Nanobody design against a Rhodobacterales thioesterase

This site on a thioesterase from Rhodobacterales presents a nonpolar stretch of helix with charged and polar groups around it. A binder has to cover the greasy surface closely while leaving the neighboring polar groups with water or suitable partners. All structures and binding outcomes here were computational predictions, and none was measured.

Target sequence: MRTYVQTWHCDEMGHMNVRHYLGMFDDAAFVLIAMIGHVTDDTYGWADVQHTLRYLQETPRGTAIVVTSELVKLGGKSMTVLHRMTDAATGDVLAEAETVTVYFDLKARKAAPIPDHFREALQAL

Starting nanobody: EVQLVESGGGLVQAGESLRLSCAASGSSISNLPAGWYRQPPGKQREGVAAIVNDVNMGYAESVKGRFAISKANAKNTVYLQMNSLRPEDTAVYYCKVWLGDNSYWGQGTQVTVSS

In silico complex, binder last:
């Protein structure tokens, strides 16, 4: 995922406010789930159950950033994805988010086994 | 309720370009996430591109640098620009829009790339 740090993302010191880091990581996670072919309906979904964020460098206004996603762990009902935000010009790692996400049966309101076609798509990342 | 109609598919030779259009009606797609999927012959439907918040775009690795998703809110239309087409890009291409907890699909448009 590619995006830019806009003026409204920044605090008074010209650096991106911490609230927008999670928003950009959440957008990257949405793109990941869309790319593995998940069809949103009222029966199954993906639910984030944990985020661990690390802020490694300040992100100035106008920074071009790239968010990449890497599968760290694939369980029976859950996945752990590392999202890495990098400066597109320098390659410096600016922030990271490790997200634990469960495949969720919306009607039963509980975690469900990840279907094989999603497992295959996730492992091909 | 949103209705989606894809167009712009066809038969092309490898290395050529096509632009797919997905015209939405029934509701505005402004600020709605949108995406393109494809189903190659004999294979499962796979994600191709998605656009979130009108400015955040993601692509399948196989199409990065060749395909570009865009949205024209004034025309209520989502586009897929496909450059440097390859025979493995042959598929039925589907547009998708997310609205709340639901998603909406077009009927698909055939793209066939010959060598």
């Amino acid at each position: 995922m590619r995006t830019y740090v806009q003026t409204w993302h920044c605090d008074e010191m010209g650096h991106m406010n911490v609230r927008h880091y999670l928003g950009m990581f959440d957008d990257a996670a949405f793109v990941l789930i869309a790319m593995i072919g998940h069809v949103t309906d009222d029966t199954y979904g993906w639910a984030d159950v944990q985020h661990t964020l690390r802020y490694l460098q300040e992100t100035p206004r106008g920074t071009a950033i790239v968010v990449t996603s890497e599968l760290v762990k694939l369980g029976g009902k859950s996945m752990t994805v590392l999202h890495r935000m990098t400066d597109a010009a320098t390659g410096d790692v600016l922030a990271e988010a490790e997200t634990v996400t469960v495949y969720f049966d919306l009607k039963a309101r509980k975690a469900a086994p990840i279907p094989d076609h999603f497992r295959e798509a996730l492992q091909a990342l | 309720e949103v209705q989606l109609v894809e167009s712009g598919g066809g038969l092309v030779q490898a290395g050529e370009s096509l632009r797919l259009s997905c015209a939405a009606s029934g509701s505005s797609i402004s600020n709605l996430p949108a995406g393109w999927y494809r189903q190659p012959p004999g294979k499962q439907r796979e994600g191709v591109a998605a656009i979130v918040n009108d400015v955040n775009m993601g692509y399948a690795e196989s199409v990065k640098g060749r395909f570009a998703i865009s949205k024209a809110n004034a025309k209520n239309t989502v586009y897929l620009q496909m450059n440097s087409l390859r025979p493995e890009d042959t598929a039925v291409y589907y547009c998708k829009v997310w609205l709340g907890d639901n998603s909406y699909w077009g009927q698909g448009t055939q793209v066939t790339v010959s060598s």

Residues were numbered sequentially along each chain, without an antibody numbering scheme. In the starting model, the nanobody's Pro33 (CDR1), Val52 (CDR2) and Trp98 (CDR3) gathered around target Phe30. Its Asn53 and Asn56 hydrogen-bonded to target Asp27, and framework Tyr37 to the backbone of target Ala34. Every change was made in the nanobody, and each mutant was built on and compared with the best design so far, called the working design.

Met57Ser changed a CDR2 residue that only grazed target Met1 and Arg2. Per the calculations, it appeared to be neutral for binding, and it was not adopted. Serine kept the same faint contacts, suggesting that the long methionine side chain had contributed little.

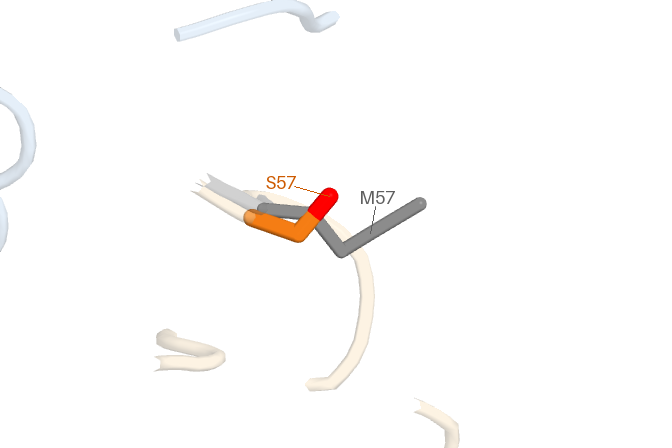
Met57Ser, with the old side chain in gray and the new one in orange; target residues, blue in these close-ups, are too distant to be drawn here. Throughout, dashed lines are the polar contacts of just the one model drawn; the discussion ignores those that don't recur across predictions.

Pro33Ala + Gly58Leu altered the CDR1 proline resting on target Phe30 and a CDR2 glycine at the edge of target Val31 and Met35. The predicted effect on binding was negative, and the pair was dropped. The mutant could not be placed reliably on the target. Losing the proline ring or crowding the helix with leucine could each have been responsible.

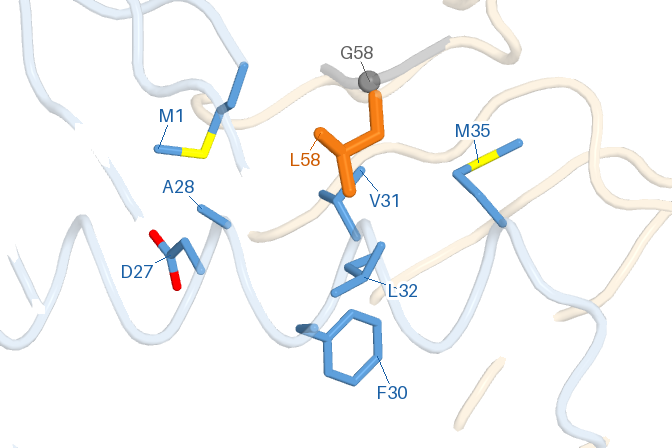
Gly58Leu overlaid on the working design's pose, with target residues including Phe30, Val31 and Met35.

Gly58Arg changed only that glycine near target Val31 and Met35. Taken on its own, it was predicted to disfavor binding strongly and was rejected. No dependable binding mode emerged. Together with the leucine mutant, this suggested that there was little room for a large side chain here, whether charged or nonpolar.

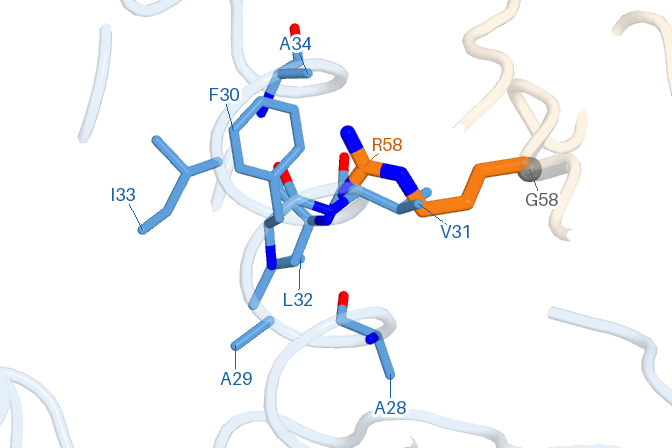
Gly58Arg overlaid on the working design's pose, with target Ala28 through Ala34.

Pro33Gly + Ser103Asn replaced the proline against target Phe30 and a CDR3 serine that brushed target Thr40. From what the model said, the pair likely diminished binding, so it was set aside. The position of the nanobody became uncertain. Glycine would remove a nonpolar contact and loosen CDR1, but its effect could not be separated from that of the asparagine.

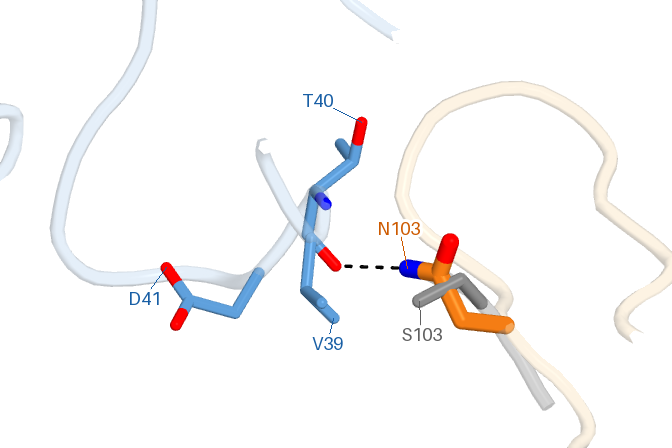
Ser103Asn with target Val39, Thr40 and Asp41.

Tyr59Arg changed a CDR2 residue in slight contact with target Met35. Per the calculations, it appeared to compromise binding, and tyrosine stayed. The model settled on no reliable complex. A charge may have suited this nonpolar edge poorly, although so light an original contact did not fully explain the loss.

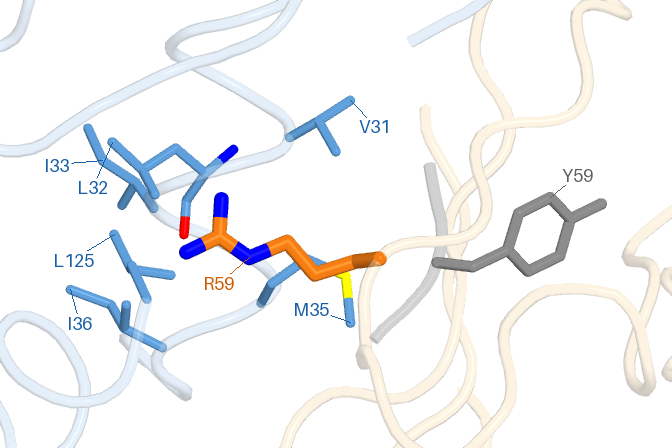
Tyr59Arg overlaid on the working design's pose, with target residues including Val31, Met35 and Ile36.

Trp98Met replaced the CDR3 ring that lay against target Phe30 and Ala34. Its computed effect on binding was negative, and it was not kept. The mutant had no well-defined placement. Methionine is also nonpolar, so the patch probably needed the broad, rigid face of tryptophan as well as its hydrophobicity.

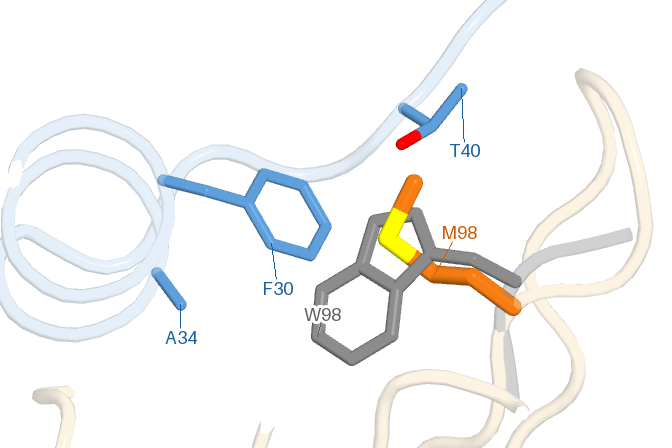
Trp98Met with target Phe30, Ala34 and Thr40.

Ser103Arg changed the CDR3 serine that lightly met target Thr40. Taken alone, it was predicted to favor binding strongly, and this mutant became the working design. Arg103 lay against target Asp42. Elsewhere, the nanobody's Lys96 formed a salt bridge with Asp42, its Asp101 formed one with target Arg109, and its Asn56 packed against target Asp27. The long, positive side chain probably reached an acidic spot and helped seat CDR3 so that its other charges could pair.

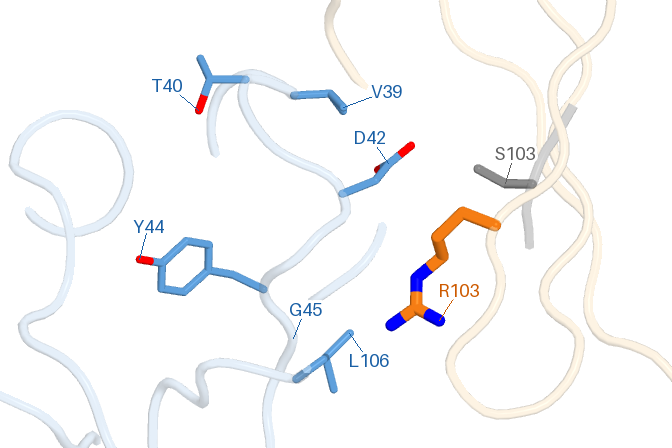
Ser103Arg with target residues including Thr40, Asp42, Tyr44 and Leu106.

Val55Gly + Met57Ser altered two CDR2 residues with marginal contacts, the valine to target Arg2 and the methionine to target Met1 and Val31. According to the model, the pair likely enhanced binding, and both changes joined Arg103 in the working design. Gly55 made no lasting contact, and Ser57 remained peripheral. The nanobody's Asn53 lost its hydrogen bond to target Asp27, while its Asp54 came close to that same negative charge. These contacts did not explain the gain. Glycine may have eased the loop's turn, but it was never tested alone.

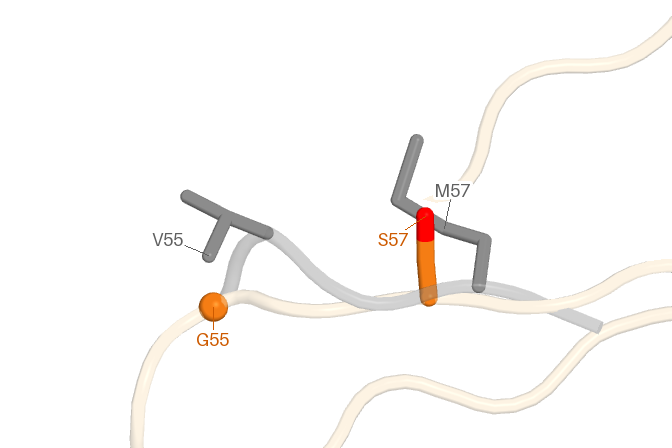
Val55Gly + Met57Ser, with no target residue near enough to be drawn.

Lys96Tyr replaced the CDR3 lysine that was salt-bridged to target Asp42. Per the calculations, it appeared to compromise binding severely, and lysine was retained. The nanobody moved to a different pose, with Tyr96 just reaching target Gln123, Ala124 and Leu125. A neutral ring cannot form the ion pair, which had probably helped fix the nanobody's orientation.

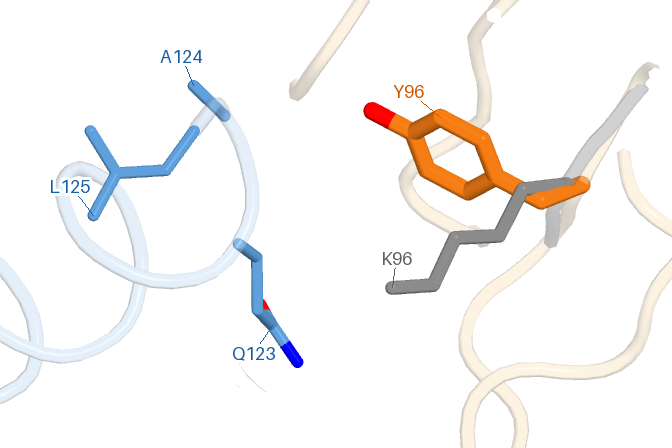
Lys96Tyr with the earlier nanobody overlaid on the mutant's pose, beside target Gln123, Ala124 and Leu125.

Ala50Leu enlarged a CDR2 residue that skimmed target Val31, Ala34 and Met35. The predicted effect on binding was strongly negative, and alanine stayed. No trustworthy placement was found. Although leucine matched the nonpolar character of the helix, the gap probably could not accommodate it.

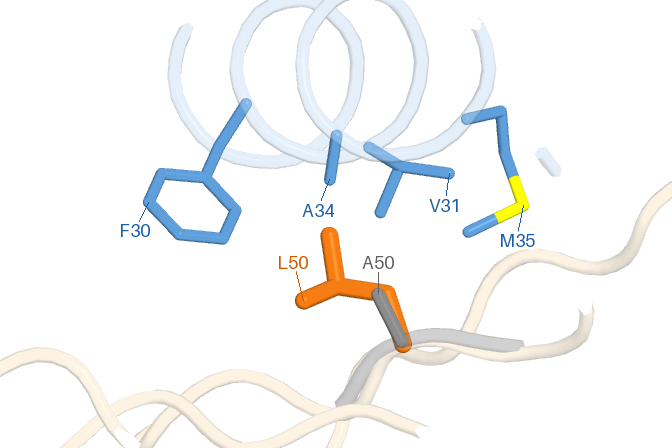
Ala50Leu overlaid on the working design's pose, with target Phe30, Val31, Ala34 and Met35.

Ser57Ala + Arg103Gly changed the serine at the fringe of target Met1 and Val31, along with the arginine that lay against target Asp42 and by then also hydrogen-bonded to the backbone of target Tyr44. Taken together, the changes were predicted to disfavor binding heavily and were discarded. Ala57 grazed target Met1 and Arg2, while Gly103 had no stable contact. Target Asp42 also lost its salt bridge with the nanobody's Lys96 and its hydrogen bond with framework Trp105. The losses pointed toward position 103, though this pair could not establish that.

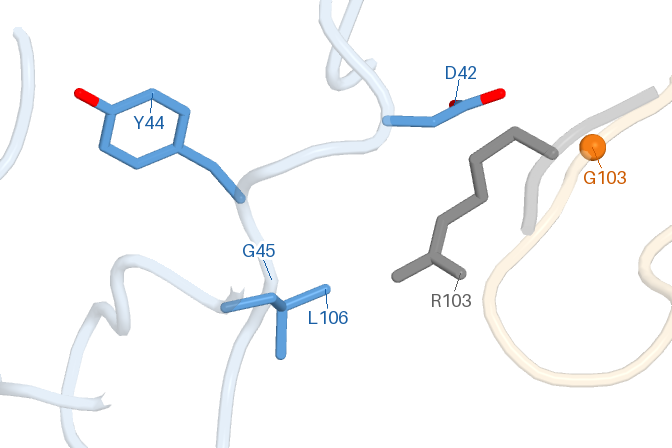
Arg103Gly with target Asp42, Tyr44, Gly45 and Leu106.

Ala50Pro + Tyr59Trp altered two CDR2 residues with light contacts, the alanine to target Val31, Ala34 and Met35 and the tyrosine to Met35. From what the model said, the pair likely diminished binding greatly, and it was not carried forward. The complex was left poorly defined. Proline could have distorted the nanobody's strand, or tryptophan could have crowded the helix.

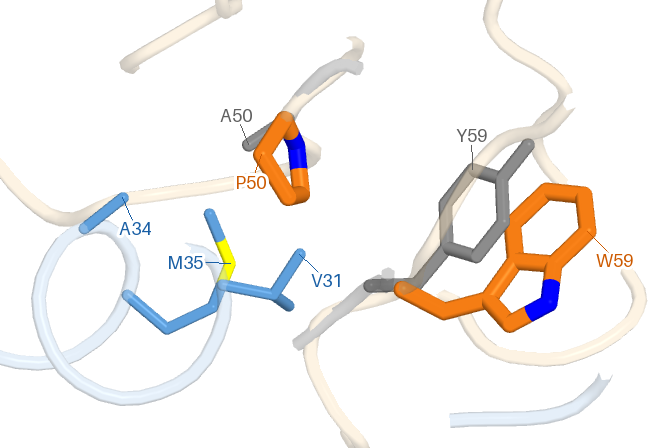
Ala50Pro + Tyr59Trp overlaid on the working design's pose, with target Val31, Ala34 and Met35.

Trp98Met + Arg103His replaced the ring against target Phe30 and Ala34 and the arginine contacting target Asp42 and Tyr44. Per the calculations, the pair appeared to compromise binding badly and was rejected. The nanobody again lacked a reliable position. Trp98Met had already been unfavorable alone, and histidine, shorter than arginine and mostly uncharged, may have added to the loss.

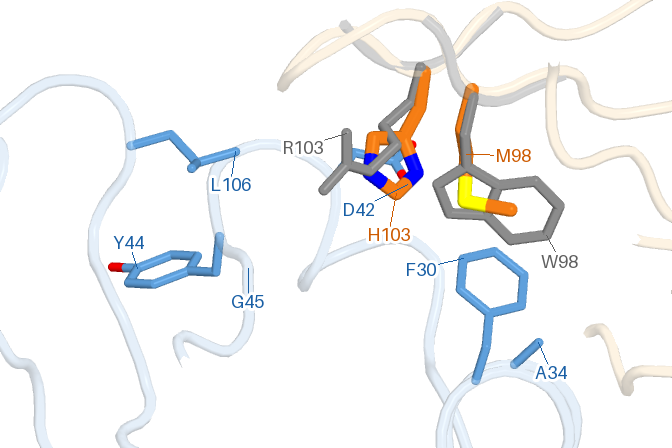
Trp98Met + Arg103His overlaid on the working design's pose, with target residues including Phe30, Ala34, Asp42 and Tyr44.

Arg103Ser put the original residue back in place of the arginine at target Asp42 and Tyr44. The computed effect on binding was strongly negative, so arginine remained. Ser103 hydrogen-bonded to Asp42, and the nanobody regained Tyr37 packing against target Ala34 and the Asn53 bond to target Asp27, while its Asp54 no longer sat close to Asp27. However, Lys96 lost its salt bridge and Asp101 lost its packing against target Leu106. This single change supported the idea that arginine held a wider set of CDR3 contacts together, which a short hydroxyl side chain could not do.

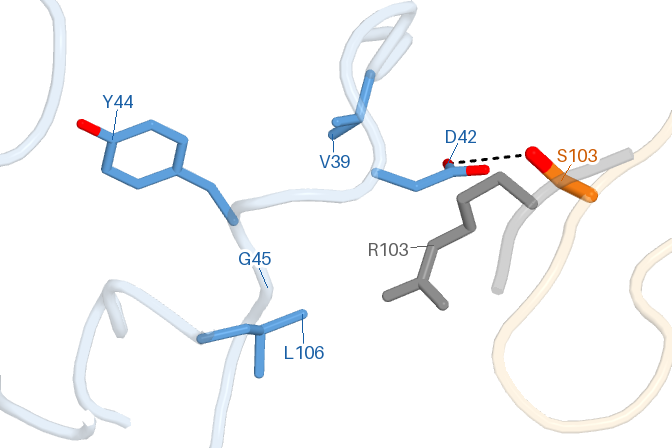
Arg103Ser with target residues including Asp42, Tyr44 and Leu106.

Asp54Ser changed the CDR2 carboxylate lying close to target Asp27. Taken on its own, it was predicted to favor binding, and it entered the working design. Ser54 hydrogen-bonded to Asp27. The gain probably came from exchanging repulsion between two negative charges for a small, neutral hydrogen-bond donor.

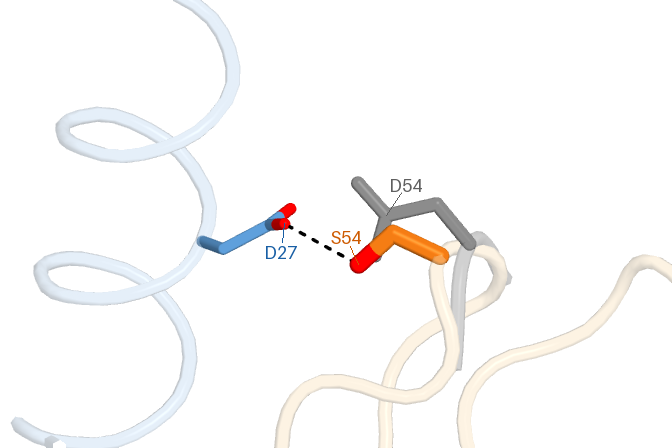
Asp54Ser with target Asp27.

Val52Ile + Ser57Thr added one carbon each to the valine against target Asp27 and Phe30 and the serine bordering target Met1 and Val31. According to the model, the pair likely diminished binding sharply, and it was dropped. No convincing complex formed. Isoleucine may have overfilled a snug contact, although a contribution from threonine could not be excluded.

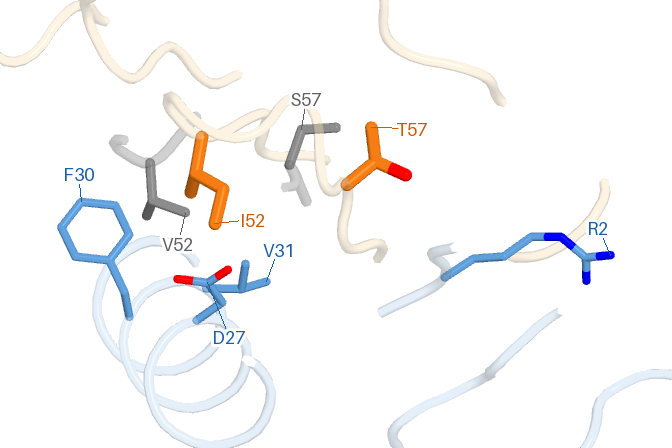
Val52Ile + Ser57Thr with target Arg2, Asp27, Phe30 and Val31.

The best design overall carried Asp54Ser + Val55Gly + Met57Ser + Ser103Arg. It was predicted to bind far better than the starting nanobody, and its interface was modelled with confidence.

Final nanobody: EVQLVESGGGLVQAGESLRLSCAASGSSISNLPAGWYRQPPGKQREGVAAIVNSGNSGYAESVKGRFAISKANAKNTVYLQMNSLRPEDTAVYYCKVWLGDNRYWGQGTQVTVSS

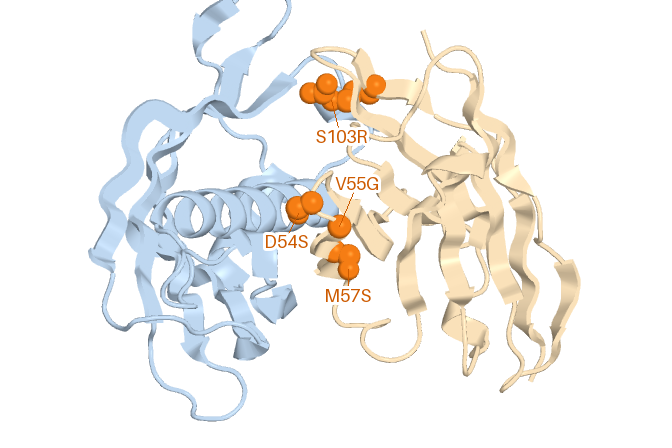
The final complex, with the target in pale blue, the nanobody in pale orange and the side chains that differ from the start as orange spheres.

The predictions favored a close nonpolar fit over target Phe30 and Ala34, supplied by the nanobody's broad Trp98 ring together with Pro33 and Val52, the latter two varied only in pairs. Framework Tyr37 bonded to the Ala34 backbone, and framework Arg45 and Trp105 covered target Val39. Beside target Val31 and Met35, the predictions favored keeping the nanobody's Ala50 and Gly58 small and its Tyr59 in place.

The two acidic spots on the target were best met in different ways. At Asp42, the predictions favored long, positive side chains at nanobody positions 96 and 103, with Arg103 also reaching the backbone of target Tyr44 and nearby Asp101 pairing with target Arg109. At Asp27, they favored neutral hydrogen-bond donors, the nanobody's Ser54 and Asn56. Gly55 and Ser57 were favorable as a pair despite making little contact. The features to avoid, by these predictions, were added bulk against the helix, methionine in place of the ring at position 98, a negative charge facing Asp27, and the loss of either positive side chain at Asp42.